Mutational analysis of a minibinder against a bacterial pathogenicity island protein

The target was a bacterial pathogenicity island protein, possibly represented here by a single domain.

Target sequence: MIKKIKDIIKLEVNYLNRIDKDNTDNDGIILKANNNVNLPNEDNEAYVEIIFTMRSVESNSWENEKNKKRILDDENDQNIIGKLRVNYKIICDFSTEREEKMRDALLEIIEPYFRKEVETLLSNMKLPNFILPYRFWENEDN

The site comprised a target strand running from Gly28 to Lys32, the loop and helix from Trp62 to Asp73, and the C-terminal stretch from Pro128 to Asn142. The binder was a 70-residue minibinder whose first strand lay alongside that target strand.

Starting binder sequence: DLDKKDKDGYIYEFVILLLNDKEKGRLKIIYIFVYRNKDSKEIIYAKIRIIEYDEDGKLLKAKYKDEVYN

Backbone model:
């Protein structure tokens, strides 16, 4: 259980914007989020990394069911037009609990900070602002 | 029941599609919560939320659906 947040330290922010170098006629973008969470250690330090990777995609291709799996599975780095990677250090009091619950709590703590970084990236890329769903990392059990 | 197909066998992936239809003057935003098999990485299930706006940012459509990919 995460009990008291003493400090949140943004260790690293990496922005990549290639919107001007997009060499496709694609007018769609797929964004995928990944996270890595290190639970609090003996020194009361936890770490959260969140990565948003943006790839170009042809808008019309999503309407074809054959293409949906291909689009969702695309990991081709050549299609990357934007990337945001943020590392946070969280100094906190905690008690032992199920790891999944502790991961969700740490992600909930970081979400407002990461949401702000995403808004900045979208603005800098001149993309439409969209709202990250509340608790977007959370599986559907909630 | 999909609510109980949780965690032990799945990777969760959060995906957003931004699809700009310039011919129709529409922006479609698709939020996709993807569940993959941990070993094969194949998609098993996805929860989908579709939101569509016109050129002025006016909401045209909001739709939710689930898709099974077995």
């Amino acid at each position: 259980m995460i009990k008291k947040i003493k400090d949140i330290i943004k260790l690293e922010v990496n922005y990549l914007n290639r919107i001007d170098k997009d060499n496709t006629d694609n007018d769609g973008i797929i964004l995928k989020a990944n996270n890595n969470v290190n639970l609090p250690n003996e020194d009361n330090e936890a770490y959260v990394e969140i990565i948003f990777t943006m790839r170009s995609v042809e808008s019309n291709s999503w309407e074809n069911e054959k293409n949906k799996k291909r689009i969702l599975d695309d990991e081709n780095d050549q299609n990357i037009i934007g990337k945001l990677r943020v590392n946070y250090k969280i100094i906190c009091d905690f008690s032992t609990e199920r790891e999944e619950k502790m991961r969700d709590a740490l992600l909930e703590i970081i979400e407002p900070y990461f949401r702000k970084e995403v808004e900045t990236l979208l603005s800098n890329m001149k993309l439409p602002n969209f709202i990250l769903p509340y608790r977007f990392w959370e599986n559907e059990d909630n | 029941d999909l609510d109980k197909k949780d965690k032990d066998g799945y990777i969760y992936e959060f995906v957003i599609l931004l699809l700009n239809d310039k011919e129709k003057g529409r922006l479609k935003i698709i939020y996709i919560f993807v569940y993959r098999n941990k070993d094969s990485k194949e998609i098993i299930y996805a929860k989908i939320r579709i939101i569509e706006y016109d050129e002025d940012g006016k909401l045209l459509k909001a739709k939710y659906k689930d898709e099974v990919y077995n």

All structures and changes in binding reported here were computed by a model, and none was measured. Each variant carried mutations in the binder and was compared with the template, the best design up to that point.

Tyr12Gln/Phe14Tyr/Arg36Thr underperformed by a wide margin in silico. In the template, binder Tyr12 lay against target Asn139, Phe14 against target Pro133 and Phe136, and Arg36 bonded to target Asp73 and the Leu72 backbone. Threonine is probably too short to make those bonds, but the variant could not be placed reliably, leaving the cause open.

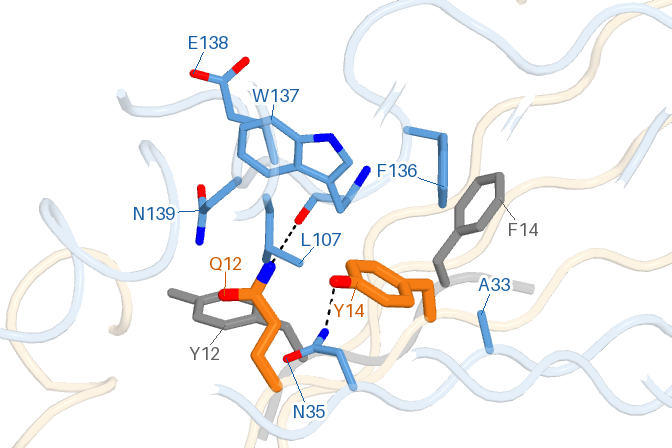
Phe14Tyr and Tyr12Gln near target Ala33, Phe136 and Asn139, with old side chains gray, new ones orange and target residues blue. Here and below, any dashes link polar atoms that lie close in one sampled model; the text counts only contacts that most of the models share.

Tyr12Lys/Asn20Pro/Lys65Glu raised predicted affinity and became the template. Binder Lys12 formed salt bridges with target Glu100 and Asp104, while Pro20 rested on target Asp27 in place of a backbone hydrogen bond. Removing binder Lys65 ended a like-charge approach to target Lys68. Better charge matching may explain the gain, although no mutation was tested alone.

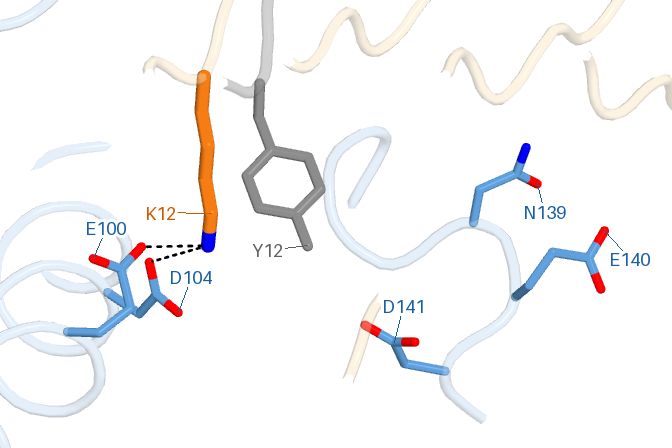
Tyr12Lys with target Glu100, Asp104 and Asn139.

With Glu13Asp/Leu17Arg/Leu19Phe, computed binding fell sharply, and no dependable complex emerged. Binder Glu13 had only grazed the target and Leu19 had met target Ser59, whereas Leu17 had sat among target Ile30, Trp62 and Ile71. Placing a charge in that nonpolar patch was the likeliest liability.

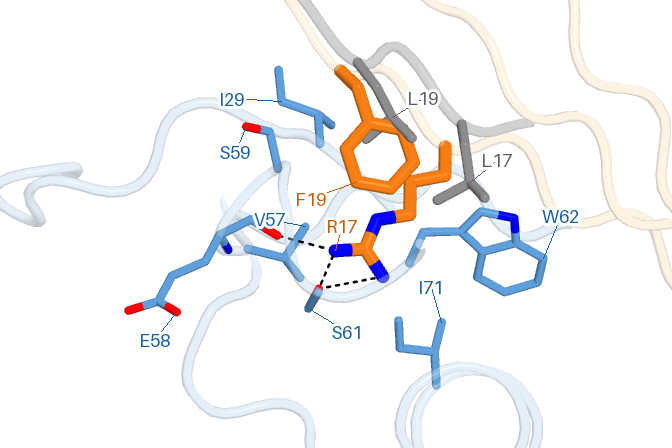
Leu17Arg and Leu19Phe near target Val57, Ser59, Trp62 and Ile71.

Leu17Pro/Ile30Val/Phe33Ile produced a large predicted loss, and the binder shifted. Binder Pro17 still met target Ile30 and Trp62 but no longer reached Ile71. Binder Val30 lost target Trp62, and Ile33 lost the contacts of phenylalanine with target Phe136 and Trp137. Smaller side chains and a proline in mid-strand plausibly loosened the interface together.

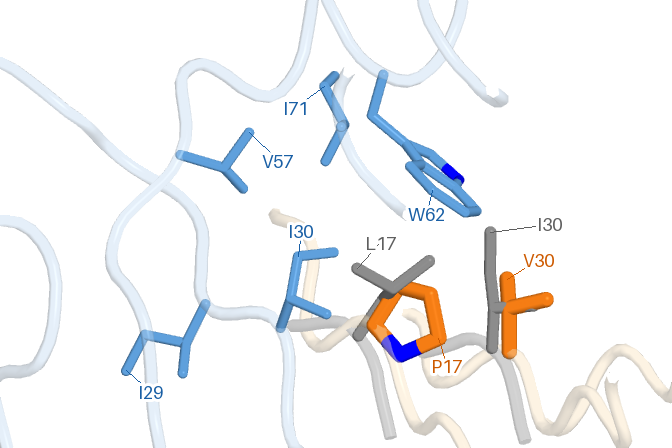
Leu17Pro and Ile30Val with target Ile30, Trp62 and Ile71.

Leu2Phe/Lys7Tyr left predicted affinity essentially unchanged, and the template was kept. Both positions lay in the binder's N-terminal loop and made no lasting contact with the target before or after mutation, so the added rings apparently had nothing to engage.

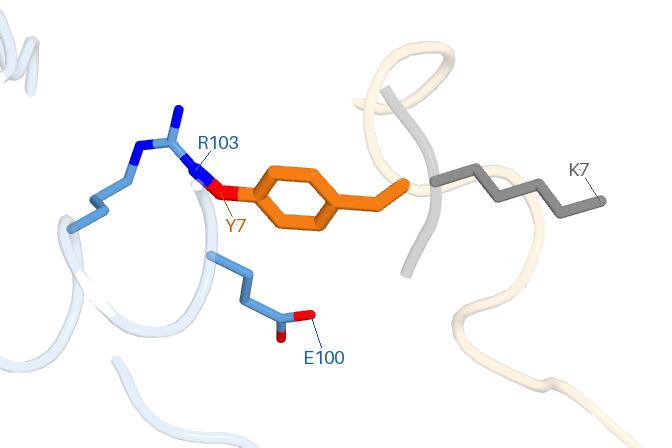
Lys7Tyr near target Glu100 and Arg103.

Glu13Lys/Leu18Arg/Tyr31Arg made the modelled interaction far weaker, with no trustworthy binding geometry. Binder Glu13 had been peripheral, but Leu18 had covered target Ile29, Leu31 and Phe130, and Tyr31 had lain on target Pro133 while hydrogen bonding to the Ile131 backbone. Charged arginines were probably ill suited to this largely nonpolar surface.

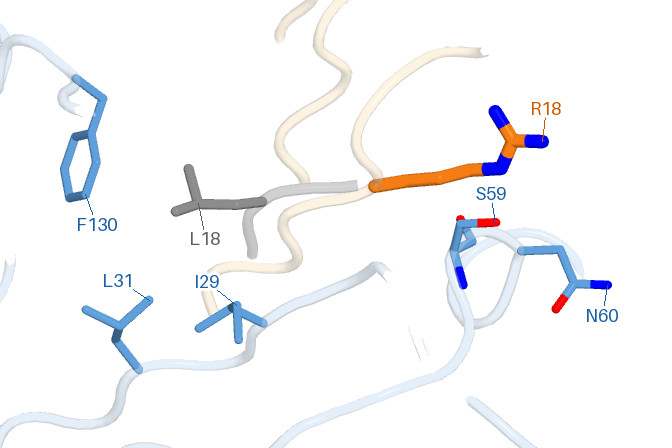
Leu18Arg, laid onto the earlier design's pose, near target Ile29, Leu31 and Phe130.

Computed binding went down with Leu17Phe/Leu18Arg. Binder Phe17 retained the same target partners as leucine. Binder Arg18 kept its backbone hydrogen bond to target Ile29 and its contact with Phe130, but lost side-chain packing against target Ile29 and Leu31. This pointed to position 18, without excluding a cost from the bulkier ring at 17.

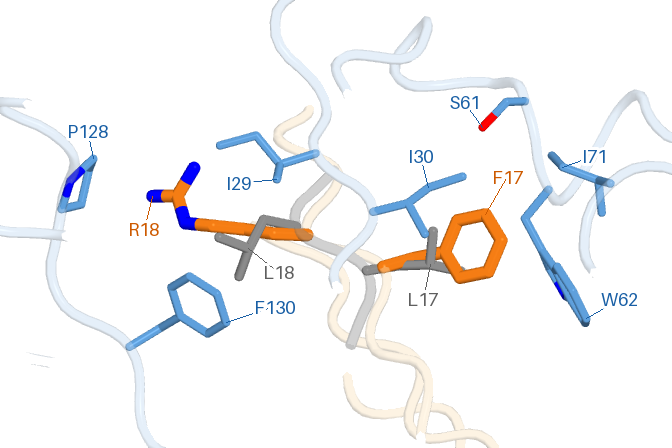
Leu17Phe and Leu18Arg with target Ile29, Ile30, Trp62 and Phe130.

Lys12Arg/Ile16Leu/Leu19Arg lowered predicted affinity greatly and displaced the binder. Binder Arg12 sat near the like-charged target Arg103, and the salt bridges to target Glu100 and Asp104 were gone. Binder Leu16 preserved the contacts with target Leu31 and Phe130, although leucine favors strands less than isoleucine does. New bonds from binder Arg19 to target Ser59, Asn60 and Glu63 evidently did not compensate.

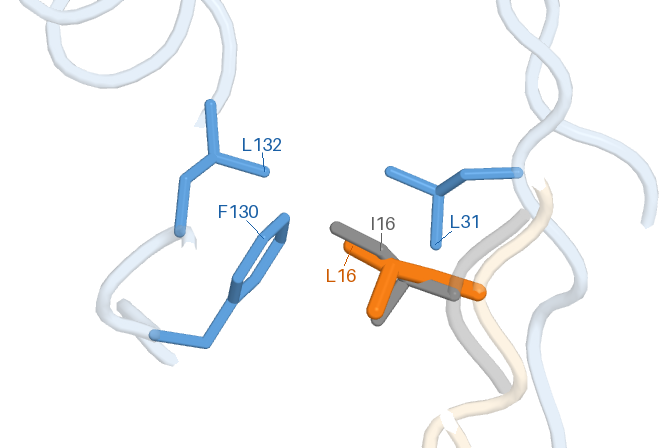
Ile16Leu with target Leu31, Phe130 and Leu132.

Ile30Val/Ile32Val/Arg49Lys performed on a par with the template in silico and was not adopted. Both binder valines still reached target Trp62, and Val32 also met target Leu72. Binder position 49 gave up only a marginal contact with target Pro133. Shortening these two isoleucines while retaining their branched, nonpolar character appeared to be tolerated.

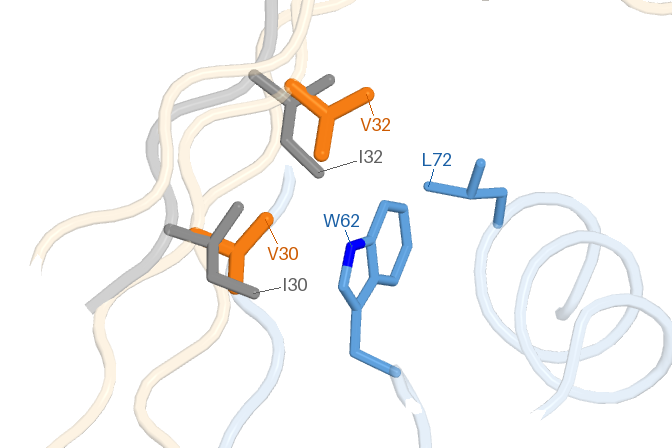
Ile32Val and Ile30Val with target Trp62 and Leu72.

Glu13Gln/Leu19Phe/Ile43Ser brought no appreciable change in computed binding, so the template stood. Binder Gln13 hydrogen bonded to target Asn34, and Phe19 spread over target Gly28, Val57, Ser59 and Trp62. Binder Ser43, however, lost the contact isoleucine had made with target Leu72. Gains and losses may have cancelled, and the result suggested that Leu19Phe alone had not caused the earlier large loss.

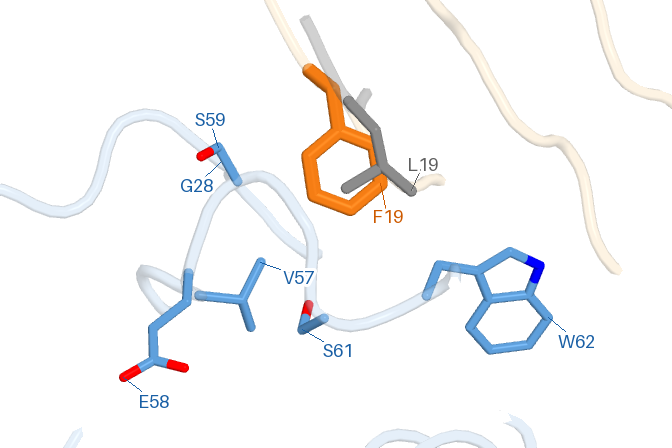
Leu19Phe with target Gly28, Val57, Ser59 and Trp62.

Val15Leu/Ile16Val/Ile43Leu underperformed in silico. Binder Leu15 still met target Ile30, Lys32 and Leu72, Val16 kept target Leu31 and Phe130, and Leu43 added target Lys69 to its contact with Leu72. A salt bridge from binder Glu42 to target Lys69 disappeared, but one formed between binder Glu13 and target Lys32. The contacts offered no clear explanation.

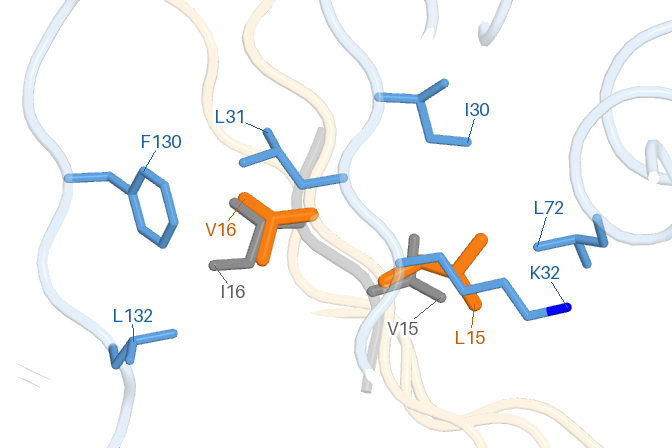
Ile16Val and Val15Leu with target Ile30, Leu31, Leu72 and Phe130.

The modelled interaction became much weaker with Leu17Ile/Ile43Lys/Ile48Val. Binder Ile17 no longer reached target Ile71, and Val48 lost target Trp62. Binder Lys43 stayed against target Leu72 and gained a salt bridge to Asp73, while the bridge from binder Glu42 to target Lys69 was lost. Poorer nonpolar fit around target Trp62 may have contributed, though these modest changes did not fully account for the drop.

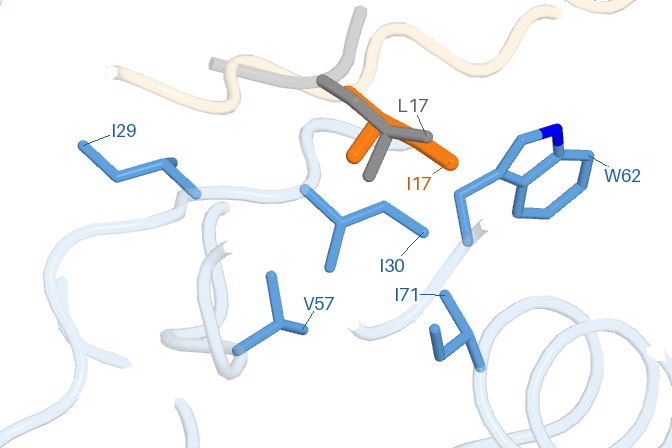
Leu17Ile with target Ile30, Trp62 and Ile71.

Phe14Arg/Lys22Tyr was about neutral for predicted affinity and was not carried forward. The binder shifted, and its Arg14 lost the backbone hydrogen bond to target Ala33, but kept contact with target Phe136 and bonded to the Glu138 backbone. Binder Tyr22 replaced a salt bridge to target Asp27 with packing. Position 14 thus seemed not to require an aromatic ring.

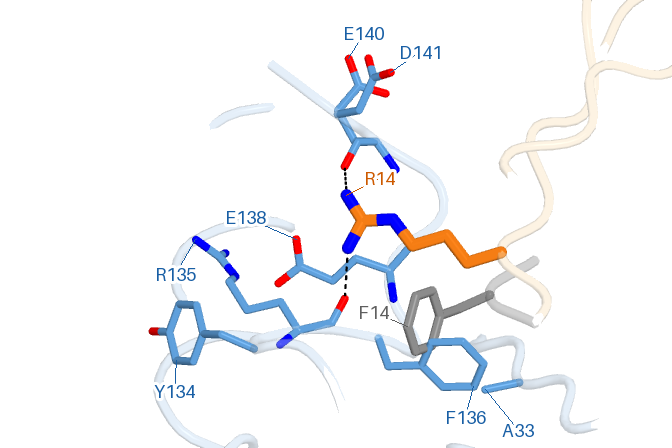
Phe14Arg with target Ala33, Phe136 and Glu138.

Lys7Tyr/Phe14Pro/Glu67Ile gave a predicted gain and became the new template. Binder Pro14, which has no amide hydrogen to donate, lost the backbone bond to target Ala33 but remained against Phe136. The binder settled differently, with its Tyr10 and Lys12 forming backbone hydrogen bonds to target Asn142 and Glu140, respectively. Binder Ile67 gave up both a salt bridge to target Lys68 and a like-charge approach to target Glu65, while Tyr7 remained free of the target. The added pairing with the target's C-terminal strand was a plausible source of the gain, but could not be assigned to one mutation.

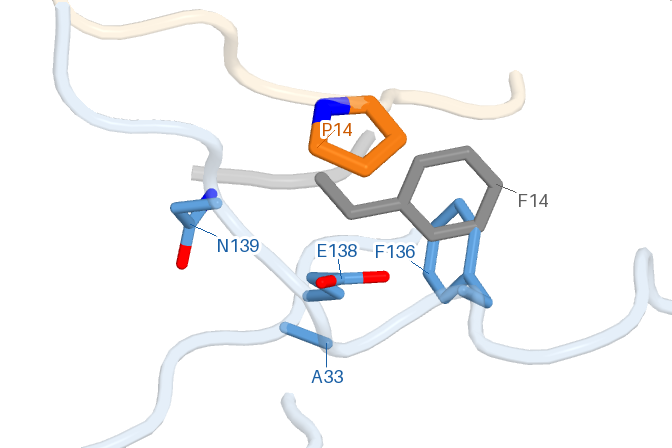
Phe14Pro with target Ala33, Phe136 and Asn139.

Predicted affinity fell steeply with Ile16Pro/Arg36Ile/Lys38Arg, for which the model found no convincing complex. Binder Ile16 had paired with the backbone of target Leu31 and packed against Leu31, Phe130, Pro133 and Phe136. Proline here would be expected to disrupt that central pairing. The variant also removed binder Arg36, the partner of target Asp73, and altered Lys38, which had formed a salt bridge with target Asp141.

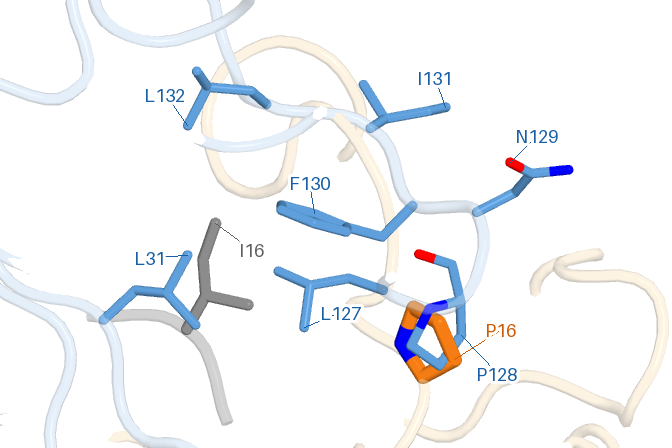
Ile16Pro, laid onto the earlier design's pose, near target Leu31, Phe130 and Leu132.

Lys4Arg/Tyr10Ile/Tyr31Pro caused a large drop in computed binding and left the binder's placement uncertain. Binder Lys4 had made no stable contact, while Tyr10 had paired with and lain against target Asn142. Proline at binder position 31 could not reproduce tyrosine's hydrogen bond to the target Ile131 backbone and may also have distorted the binder's second strand.

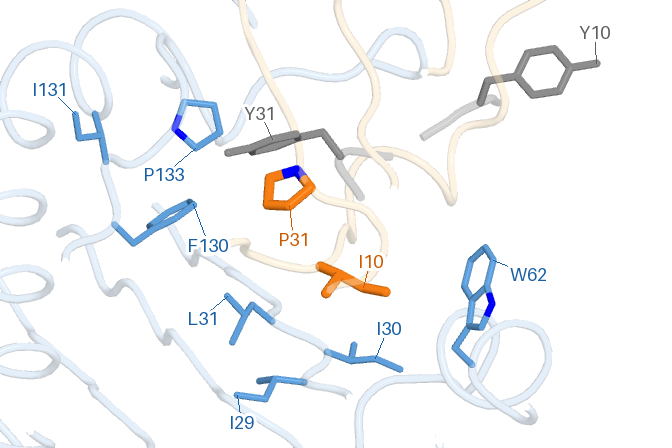
Tyr31Pro and Tyr10Ile, shown with target Phe130, Ile131 and Pro133.

Ile30Val/Ala46Leu outperformed the template in silico and replaced it. Binder Ala46, on the third strand, had made no lasting target contact, whereas leucine reached target Leu72. Binder Val30 only brushed target Trp62, against which isoleucine had packed. Since Ile30Val had appeared earlier without benefit, the new nonpolar contact at position 46 was the more likely contributor.

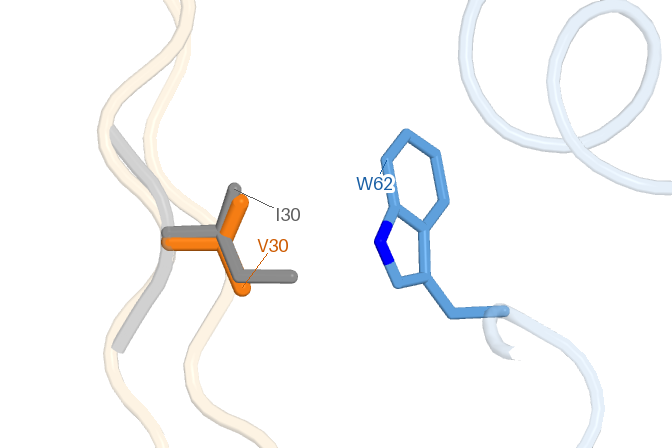
Ile30Val with target Trp62.

Val15Gly/Leu46Phe weakened the modelled interaction severely. Binder Val15 had packed between target Ile30 and Leu72, and glycine lost both contacts. Binder Phe46 reached target Trp62 and Lys68 as well as Leu72, but this broader contact did not rescue the variant. Glycine probably left a gap and made the pairing strand more flexible, although crowding by phenylalanine could not be excluded.

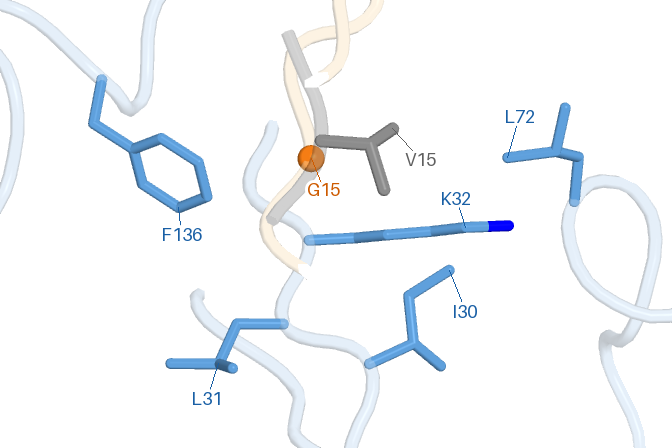
Val15Gly with target Ile30, Leu31 and Leu72.

Leu19Glu/Ile67Phe resulted in a predicted loss. Binder Leu19 had rested on target Trp62, whereas glutamate lost this contact and approached the like-charged target Glu63. Binder Phe67 lay against target Glu65 instead of Lys68. Exchanging nonpolar packing for charge repulsion at position 19 was the simplest interpretation.

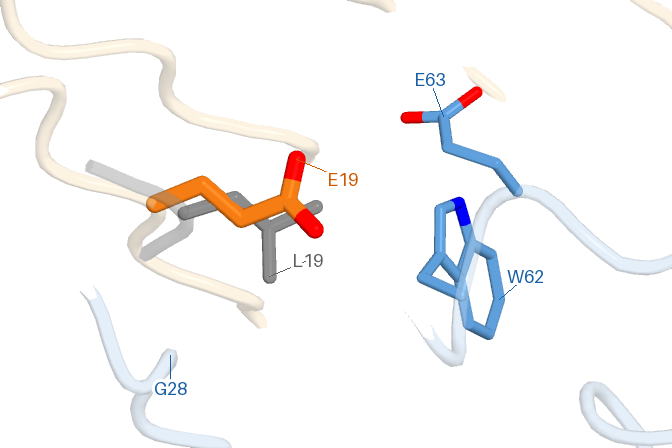
Leu19Glu with target Gly28, Trp62 and Glu63.

The best design overall combined Tyr12Lys/Asn20Pro/Lys65Glu, Lys7Tyr/Phe14Pro/Glu67Ile and Ile30Val/Ala46Leu. It far outperformed the starting binder in silico, and its interface was predicted with confidence.

Final binder sequence: DLDKKDYDGYIKEPVILLLPDKEKGRLKIVYIFVYRNKDSKEIIYLKIRIIEYDEDGKLLKAKYEDIVYN

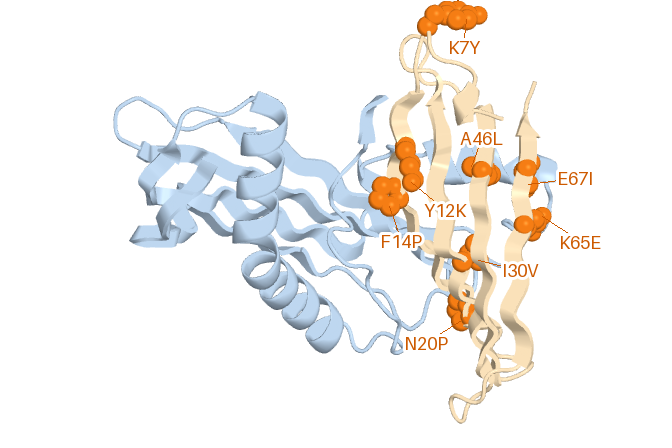
The final complex, with the target pale blue, the binder pale orange and side chains that differ from the start shown as orange spheres.

Taken together, the predictions favored a binder strand that paired with target Ile29 and Leu31 and carried nonpolar side chains on both faces. Binder Ile16 and Leu18 covered target Leu31 and Phe130 on one face, while Val15 and Leu17 met target Ile30, Leu72 and Trp62 on the other. Every variant that altered positions 15 to 18 underperformed, even with conservative replacements, though always alongside other mutations. The same held for binder Tyr31, which bonded to the target Ile131 backbone, and Arg36, which paired with target Asp73.

Around this core, the predictions favored a nonpolar residue at binder position 19 near target Trp62, leucine at 46 against target Leu72, and backbone pairing of Tyr10 and Lys12 with the target's C-terminus, with Lys12 also forming a salt bridge to target Glu140. Proline was accommodated at binder positions 14 and 20, flanking the central paired segment, and valine sufficed at 30. The changes to avoid, on this computed evidence, were proline at binder positions 16, 17 or 31, glycine at 15, charged side chains at 17 to 19 or 31, and loss of the arginine at 36.